# Interface substitutions in an antibody Fv designed against thioredoxin

The target was thioredoxin from an unclassified Agarivorans: MSESLIVICPSCNAGNRLPQSRIGEQAKCGKCSEALFKGEPIDTDEAGFARHIGGELLVIVDFWAPWCGPCKSMAPAYEQVGKQFAHQAQFLKVNTEEQQALAQRYQIRSIPTLMCFKSGKLLGQQAGALPAQAMQQWIEQFV

The starting binder was an antibody Fv: VH: QVQLQQSGAELMKPGASVKISCKATGYTLKYSIVAWVKQRPGHGLEWIGEILPLYGQINYNEKFKGKATFTADTSSNTAYMQLSSLTSEDSAVYYCARRPISEQGLDYWGQGTTLTVSS VL: DIQMTQTTSSLSASLGDRVTISCRASQDIFKQLNWYQQKPDGTVKLLIYYASKLQSGVPSRFSGSGSGTDYSLTISNLEQEDIATYFCQQEQRLSETFGGGTKLEIK

Backbone model:
Amino acid sequence: MSESLIVICPSCNAGNRLPQSRIGEQAKCGKCSEALFKGEPIDTDEAGFARHIGGELLVIVDFWAPWCGPCKSMAPAYEQVGKQFAHQAQFLKVNTEEQQALAQRYQIRSIPTLMCFKSGKLLGQQAGALPAQAMQQWIEQFV
Amino acid sequence: QVQLQQSGAELMKPGASVKISCKATGYTLKYSIVAWVKQRPGHGLEWIGEILPLYGQINYNEKFKGKATFTADTSSNTAYMQLSSLTSEDSAVYYCARRPISEQGLDYWGQGTTLTVSS
Amino acid sequence: DIQMTQTTSSLSASLGDRVTISCRASQDIFKQLNWYQQKPDGTVKLLIYYASKLQSGVPSRFSGSGSGTDYSLTISNLEQEDIATYFCQQEQRLSETFGGGTKLEIK
Repeated sequence: MSESLIVICPSCNAGNRLPQSRIGEQAKCGKCSEALFKGEPIDTDEAGFARHIGGELLVIVDFWAPWCGPCKSMAPAYEQVGKQFAHQAQFLKVNTEEQQALAQRYQIRSIPTLMCFKSGKLLGQQAGALPAQAMQQWIEQFV
Repeated sequence: QVQLQQSGAELMKPGASVKISCKATGYTLKYSIVAWVKQRPGHGLEWIGEILPLYGQINYNEKFKGKATFTADTSSNTAYMQLSSLTSEDSAVYYCARRPISEQGLDYWGQGTTLTVSS
Repeated sequence: DIQMTQTTSSLSASLGDRVTISCRASQDIFKQLNWYQQKPDGTVKLLIYYASKLQSGVPSRFSGSGSGTDYSLTISNLEQEDIATYFCQQEQRLSETFGGGTKLEIK
């Protein structure tokens, strides 16, 4: 009794069907051979964003900007939490200076803002910089 | 120095419209929310809504949809609120206040604009 | 909408006193809670943001605390200039909402 799910490659955006039993292993992308579960946040554009949120893992998104002090202060916590959840969620970064259409579509009114997606569906959001412990607690409600 | 300078007091008749200005100096309006707040005597502070020029985003309190309209002119660094179909219930002091998109709290407020609606 | 309740509408206290003003949210607001001072002339200033962080230029006799649904503003060593009305405000969800205010008078 194995179920499978679609995991989007963090390196090349290719879809990879994996059995549930392979989640947590050192799985590699069938197209580019890069690791599927890096736990590193991925800088993405509109096309990559759309591709990743359509996958079957949880997707956490950090909407940020380079001039935003609190965004930069949160970045280490986002990287740390990304490692903790590497096999449960993918972590994206959307630079709102470069991706203003996404910021408008998702009605971003403060930065940083975290959003959580699964299978194209927005599950929740949280505005403001979070320390690692609060960020972990916020994500746990969706796993 | 960050300042928000509002237009002066208004005396209006019922059914009219009024446009209140909020000129920002000492920062660039585009990157901040401008919130609008109503205060009637004995009613505290009531959030009317906000505009964020950076993303062209406007949010209204449901209570004020159809009553208030927000615009911003980034070239003059000025935000505007228009109130339509005025009634005596619109008599109040109106504030603009800013929140930089990367910060928390309404850190600077205008001096207030008194609107009186009477027959 | 998230309702913000300040149960005390007015307070009287003496110069030098310590005063605590309470604010309760109808649901968890994750410390997205701000405190404002409105002077009798109508001037409004941000005092505290994110429940406990002191705004630049605000005297250190002001402090904020709380989490979840329960928050407070403490003013130590009251001074004459502290005659004002104090409002809490949540910015966790739209529409943003203010507490009803607490008017502070000095005896």

Residues were numbered sequentially along each chain, not by an antibody scheme. H: and L: mark the binder's heavy and light chains, and target residues carry no prefix.

The site comprised loops bearing Trp67, Thr96 and Gln107 to Ile111, together with the helix bearing Gln100 and Ala103. In the starting design, Arg109 formed salt bridges with H:Glu50 and L:Glu96 and lay near the like-charged H:Arg99.

All structures and outcomes came from computational prediction, not from an assay. Each step modified the best design so far, called the template, and was compared with it.

## 1. H:Gln57Ile and H:Ile101Leu

H:Gln57 in CDR-H2 rested against Gln107. H:Ile101 in CDR-H3 contacted Trp67, Arg109, Ser110 and Ile111, and shared a backbone hydrogen bond with Ile111. The prediction for H:Gln57Ile with H:Ile101Leu was a better binder, and the variant became the template.

H:Leu101 kept the same partners, while H:Ile57 also reached Gln104. The H:Gly56 backbone gained a hydrogen bond to Gln104, and L:Gln32 lost one to the Ala127 backbone. A closer fit of CDR-H2 to the helix may have helped, although neither substitution was tested alone.

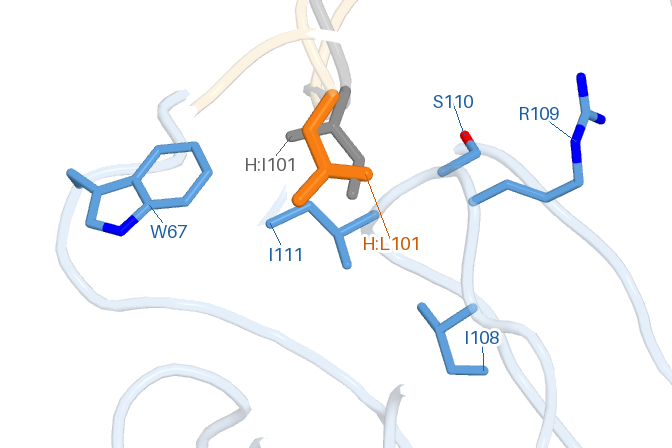
H:Ile101Leu is shown with the old side chain in gray, the new one in orange, and target residues Trp67 and Ile108 to Ile111 in blue. Each close-up shows one of several predicted models, with close polar atoms joined by dashes; a bond that most other predictions lack is treated as absent in the text.

## 2. H:Tyr31Phe and H:Tyr55Val

H:Tyr31 in CDR-H1 lay against Trp67. H:Tyr55 in CDR-H2 hydrogen-bonded to Thr96 and packed among Thr96, Gln100, Ala103, Gln104 and Ile108. Against the template, the variant's predicted binding was judged far worse.

H:Phe31 retained Trp67 and added Glu97, but H:Val55 reached only Gln100 and Ala103. The loss of the large ring and its hydrogen bond at H:55 was the likelier cause.

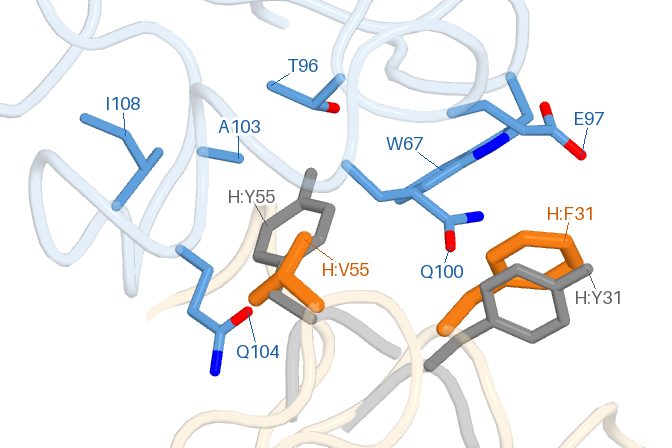
H:Tyr55Val and H:Tyr31Phe are shown with Trp67, Thr96, Glu97, Gln100 and Ala103.

## 3. H:Asn59Asp and L:Leu94Ile

H:Asn59 in CDR-H2 only grazed Gln107 and Arg109, while L:Leu94 in CDR-L3 packed against Arg109. The main finding was that this pair weakened the predicted interaction.

H:Asp59 formed a salt bridge with Arg109 and L:Ile94 maintained the packing, so the contacts did not explain the decline. Possibly an arginine already paired with two glutamates offered too little to repay desolvating another carboxylate.

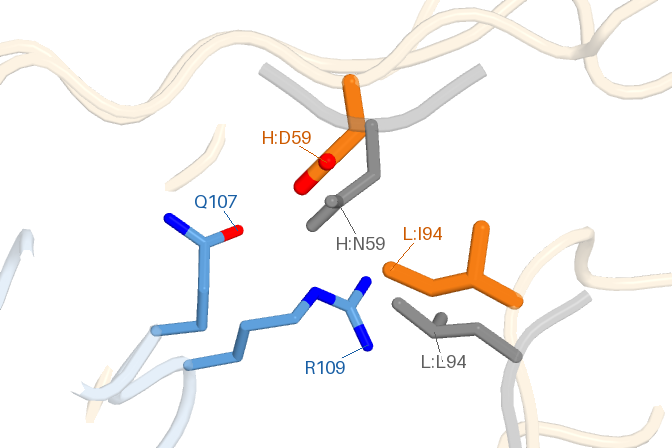
H:Asn59Asp and L:Leu94Ile are shown beside Gln107 and Arg109.

## 4. H:Tyr55Leu and L:Glu96Ser

H:Tyr55 spanned Thr96, the helix and Ile108, and L:Glu96 in CDR-L3 paired with Arg109. With these two replaced, modelled binding became much worse.

H:Leu55 touched only Gln100 and Ala103, L:Ser96 made no stable contact, and the H:Gly56 bond to Gln104 disappeared. A new salt bridge from L:Glu91 to Arg109 and a hydrogen bond from H:Arg99 to Ser110 apparently could not offset these losses.

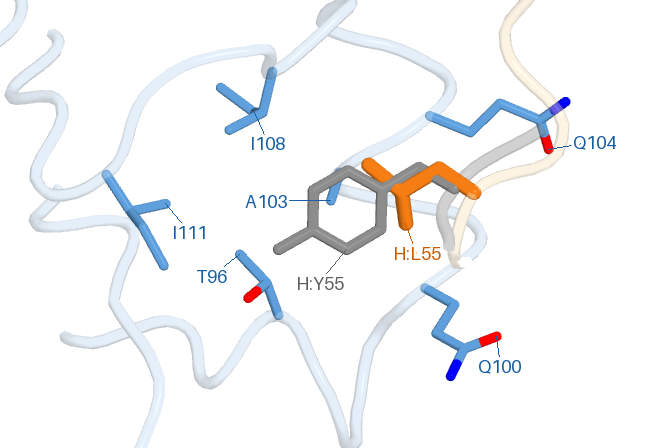
H:Tyr55Leu is shown among Thr96, Gln100, Ala103, Gln104 and Ile108.

## 5. H:Tyr31Arg and H:Pro100Arg

H:Tyr31 contacted Trp67, whereas H:Pro100 in CDR-H3 had no consistent target partner. In the presence of both arginines, predicted binding appeared enhanced, and both were carried forward.

H:Arg31 still lay against Trp67 and added a salt bridge to Glu97, while H:Arg100 made no lasting contact. H:Leu54 gained packing with Gln100, but H:Ile33 loosened from Arg109 and H:Leu101 from Ser110. Arginine plausibly suited H:31 because it can lie along an aromatic ring while reaching a carboxylate, though H:Arg100 may have contributed indirectly.

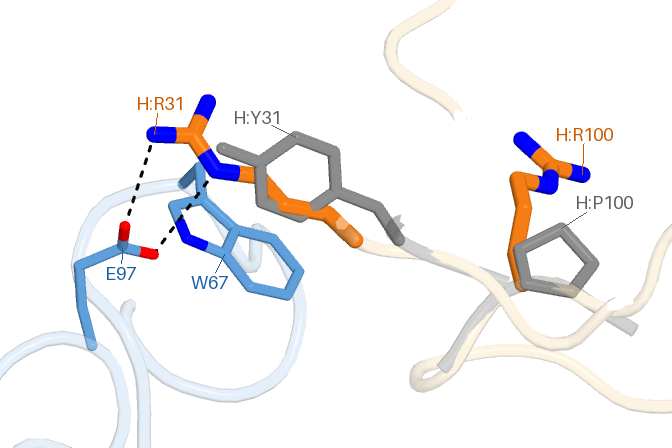
H:Tyr31Arg and H:Pro100Arg are shown with Trp67 and Glu97.

## 6. H:Leu54Val and L:Leu94Asp

H:Leu54 in CDR-H2 sat against Gln100, and L:Leu94 against Arg109. The substituted form was predicted to grip the target far less tightly.

H:Val54 merely brushed Glu97 and Gln100, and L:Asp94 scarcely reached Arg109 despite its complementary charge. The lost leucine packing probably outweighed the contacts gained by H:Arg99 and H:Leu101.

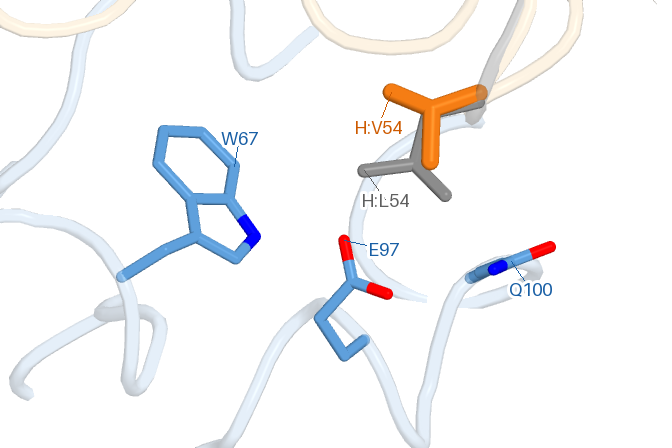
H:Leu54Val is shown near Trp67, Glu97 and Gln100.

## 7. H:Leu52Glu and H:Tyr55His

H:Leu52 in CDR-H2 made marginal contact with Ile108, which H:Tyr55 also touched while bonding to Thr96. The computed result for this pair was a far worse binder.

The variant could not be placed reliably on the target, so its contacts were unknown. A charge near the nonpolar Ile108 and a smaller ring at H:55 were both possible liabilities.

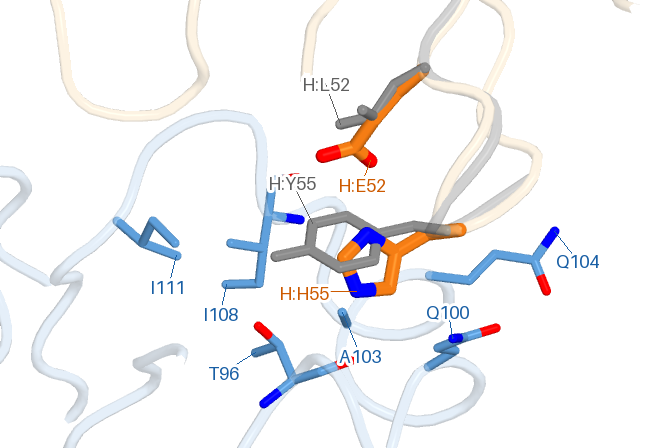
H:Tyr55His and H:Leu52Glu are laid onto the earlier design's pose, beside Thr96, Gln100, Ala103 and Ile108.

## 8. H:Asn59Ser and L:Leu94Trp

H:Asn59 lay at the fringe of Gln107 and Arg109, and L:Leu94 flanked Arg109. When the variant was compared with the template, its modelled binding was judged worse.

H:Ser59 hydrogen-bonded to Arg109 and L:Trp94 covered Gln107 and Arg109, but the L:Glu96 salt bridge was lost. The new contacts may have disturbed a more valuable charge pairing.

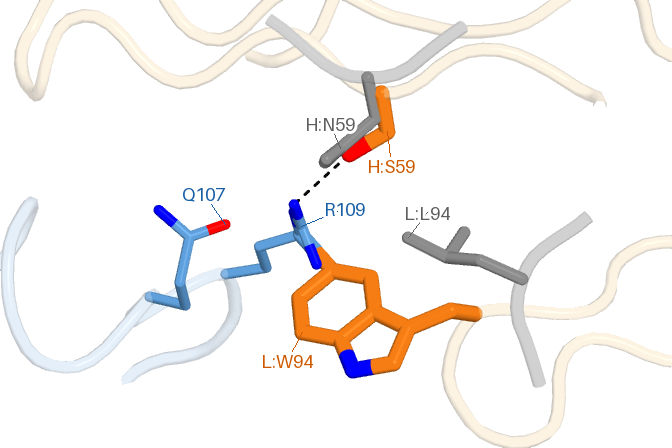
L:Leu94Trp and H:Asn59Ser are shown with Gln107 and Arg109.

## 9. H:Gly56Leu and L:Leu94Tyr

H:Gly56 in CDR-H2 bonded to Gln104 through its backbone, and L:Leu94 contacted Arg109. The key result was a weaker predicted interaction.

H:Leu56 preserved the backbone bond, and L:Tyr94 both packed against Arg109 and hydrogen-bonded to it. These contacts gave no reason for the decline, although the added bulk at either position might have introduced strain.

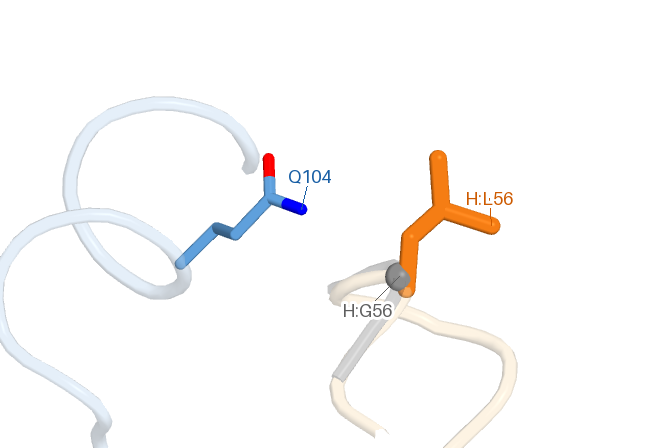
H:Gly56Leu is shown next to Gln104.

## 10. H:Ile33Phe and H:Leu54Ile

H:Ile33 in CDR-H1 only skimmed Arg109, and H:Leu54 rested on Gln100. For this pair, computed binding got worse.

H:Phe33 packed against Arg109 and H:Ile54 against Glu97 and Gln100, but H:Ile57 lost Gln104. The altered shapes may have shifted CDR-H2 on the helix, though the contacts alone were inconclusive.

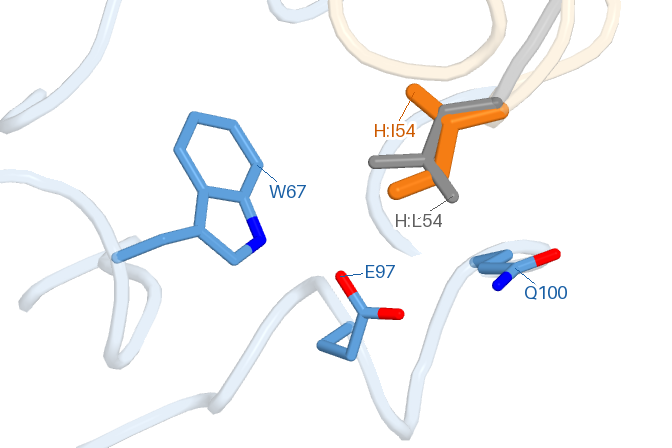
H:Leu54Ile is shown with Trp67, Glu97 and Gln100.

## 11. H:Arg31Trp and H:Tyr55Asn

H:Arg31 engaged Trp67 and Glu97, while H:Tyr55 contacted Thr96, Gln100, Ala103 and Ile108. With both substitutions present, predicted binding appeared greatly diminished.

No dependable model of the complex emerged. Tryptophan cannot form the Glu97 salt bridge and asparagine lacks tyrosine's reach, so either change could have been responsible.

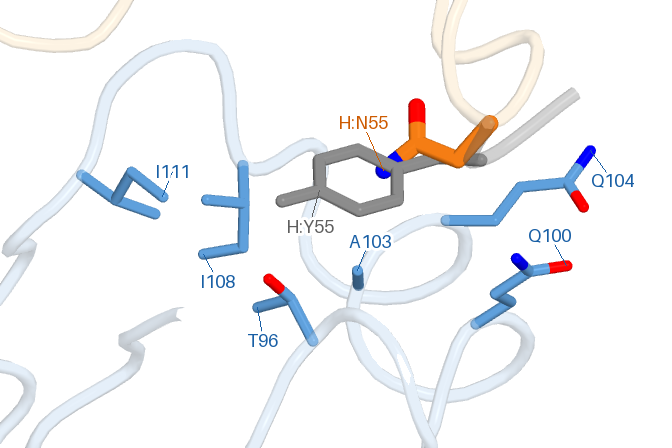
H:Tyr55Asn is shown with Thr96, Gln100, Ala103 and Ile108.

## 12. H:Gly56Ile and H:Leu101Thr

H:Gly56 bonded to Gln104, and H:Leu101 nestled among Trp67, Arg109 and Ile111. This form of the binder was expected to hold the target much less tightly.

Its position on the target was uncertain. A β-branched residue may have distorted the loop at H:56, and threonine offered less nonpolar surface at H:101.

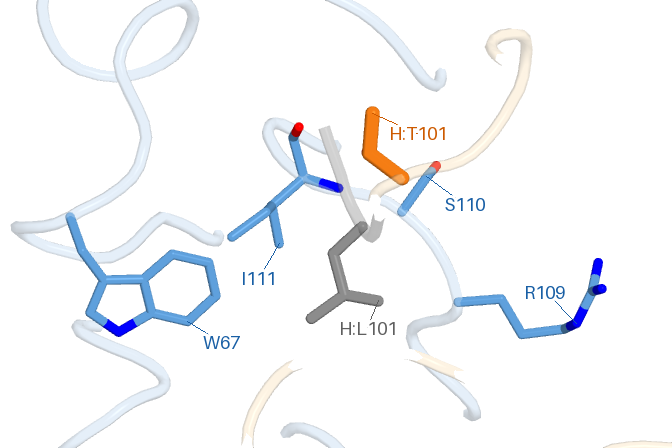
H:Leu101Thr is laid onto the earlier design's pose, with Trp67, Arg109, Ser110 and Ile111.

## 13. H:Ile33Phe and H:Leu54Tyr

H:Ile33 lay just within reach of Arg109, and H:Leu54 contacted Gln100. The two aromatic substitutions gave a far worse binder in the prediction.

No contacts could be assigned with confidence. Step 10 had used the same template and also included H:Phe33, so the larger decline suggested that H:54 tolerated tyrosine less well than isoleucine, perhaps through crowding.

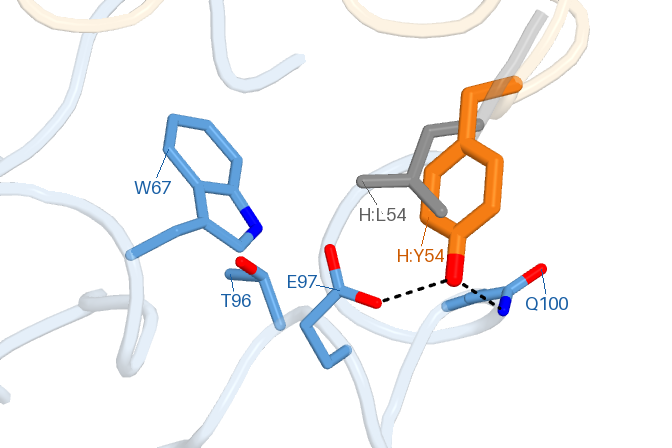
H:Leu54Tyr is shown near Trp67, Thr96, Glu97 and Gln100.

## 14. H:Tyr55Trp and H:Leu101Thr

H:Tyr55 lay between Thr96, the helix and Ile108, and H:Leu101 packed against Trp67, Arg109 and Ile111. Relative to the template, computed binding was judged far worse.

H:Trp55 kept the tyrosine's packing partners, bonded to the Thr96 backbone and extended to Arg109 and Ile111. H:Thr101 retained only the backbone bond to Ile111. Lost packing at H:101 was the simplest explanation and fitted step 12, but a cost from the larger ring could not be excluded.

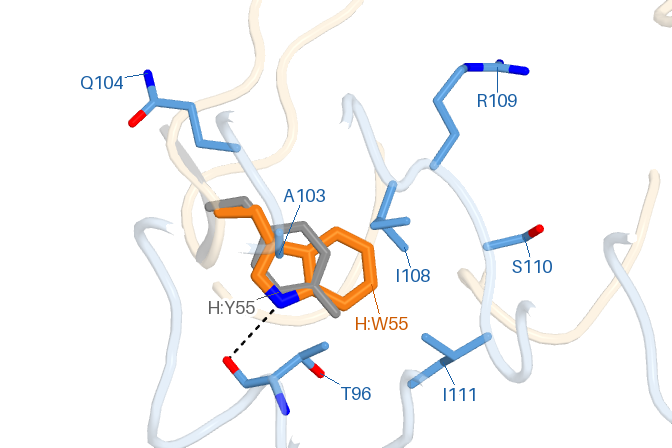
H:Tyr55Trp is shown among Thr96, Ala103, Ile108, Arg109 and Ile111.

## 15. H:Leu52Ile and H:Gly56Ser

H:Leu52 lightly touched Ile108, and the H:Gly56 backbone bonded to Gln104. The finding for this pair was that it strengthened the predicted interaction, and the variant became the template.

H:Ile52 packed against Arg109, H:Ser56 kept the backbone bond, and H:Leu54 regained Trp67. Isoleucine's branching may have fitted better beside Arg109, while serine was perhaps small enough for H:56, where leucine and isoleucine had accompanied declines. The two contributions were not separated.

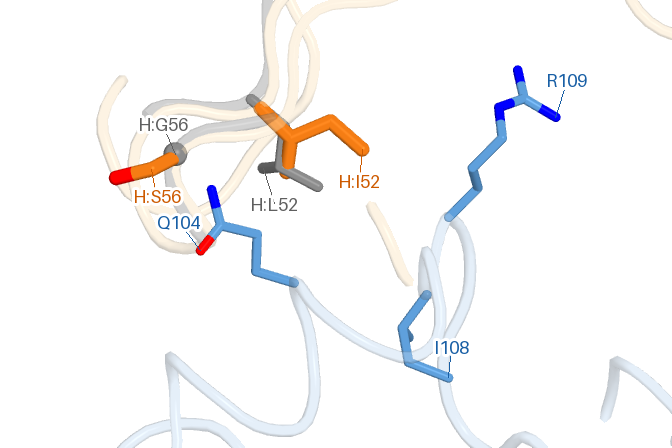
H:Leu52Ile and H:Gly56Ser are shown with Gln104, Ile108 and Arg109.

## 16. H:Leu54Gly and H:Leu101Gln

H:Leu54 contacted Trp67 and Gln100, and H:Leu101 contacted Trp67, Arg109 and Ile111. With both leucines replaced, predicted binding became far worse.

The model settled on no reliable arrangement. Removing one side chain and making the other polar probably stripped away much of the hydrophobic packing around Trp67.

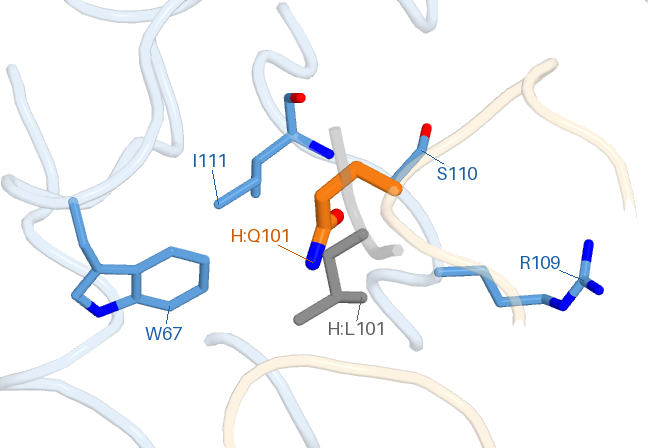
H:Leu101Gln is laid onto the earlier design's pose, beside Trp67, Arg109, Ser110 and Ile111.

## Final design and target preferences

The best design was the template from step 15: VH: QVQLQQSGAELMKPGASVKISCKATGYTLKRSIVAWVKQRPGHGLEWIGEIIPLYSIINYNEKFKGKATFTADTSSNTAYMQLSSLTSEDSAVYYCARRRLSEQGLDYWGQGTTLTVSS VL: DIQMTQTTSSLSASLGDRVTISCRASQDIFKQLNWYQQKPDGTVKLLIYYASKLQSGVPSRFSGSGSGTDYSLTISNLEQEDIATYFCQQEQRLSETFGGGTKLEIK

It carried H:Tyr31Arg, H:Leu52Ile, H:Gly56Ser, H:Gln57Ile, H:Pro100Arg and H:Ile101Leu. Its predicted binding was far better than that of the starting design, and its interface was modelled with confidence.

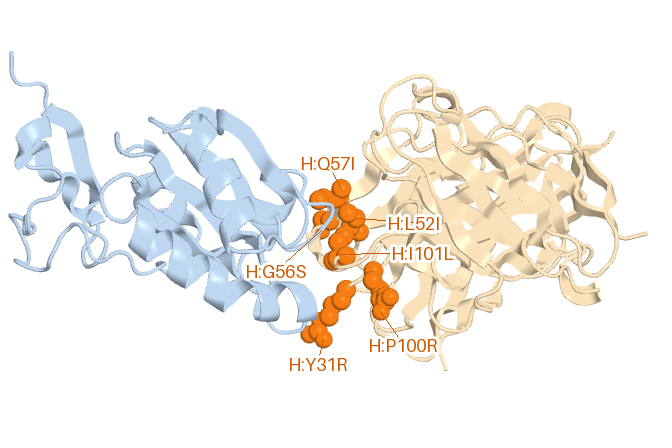
The final complex is shown with the target in pale blue, the binder in pale orange, and side chains that differ from the start as orange spheres.

Because substitutions came in pairs, preferences at single positions remained inferences. Around Trp67, the predictions favored leucines at H:54 and H:101, the latter backbone-bonded to Ile111, and an arginine at H:31 that also reached Glu97. Along Thr96 and the helix, they favored tyrosine at H:55, a small residue at H:56 and isoleucine at H:57. Arg109 was best accommodated by the carboxylates of H:Glu50 and L:Glu96, with aliphatic packing from H:Ile52 and L:Leu94.

The predictions disfavored every variant that replaced H:Tyr55, H:Leu54 or L:Leu94, made H:101 polar, or put bulk at H:33 or H:56. Extra polar bonds to Arg109 from H:59 or L:94 brought no net benefit in the pairs tested. The predicted gains came from keeping the central packing and salt bridges while adding contacts beside them.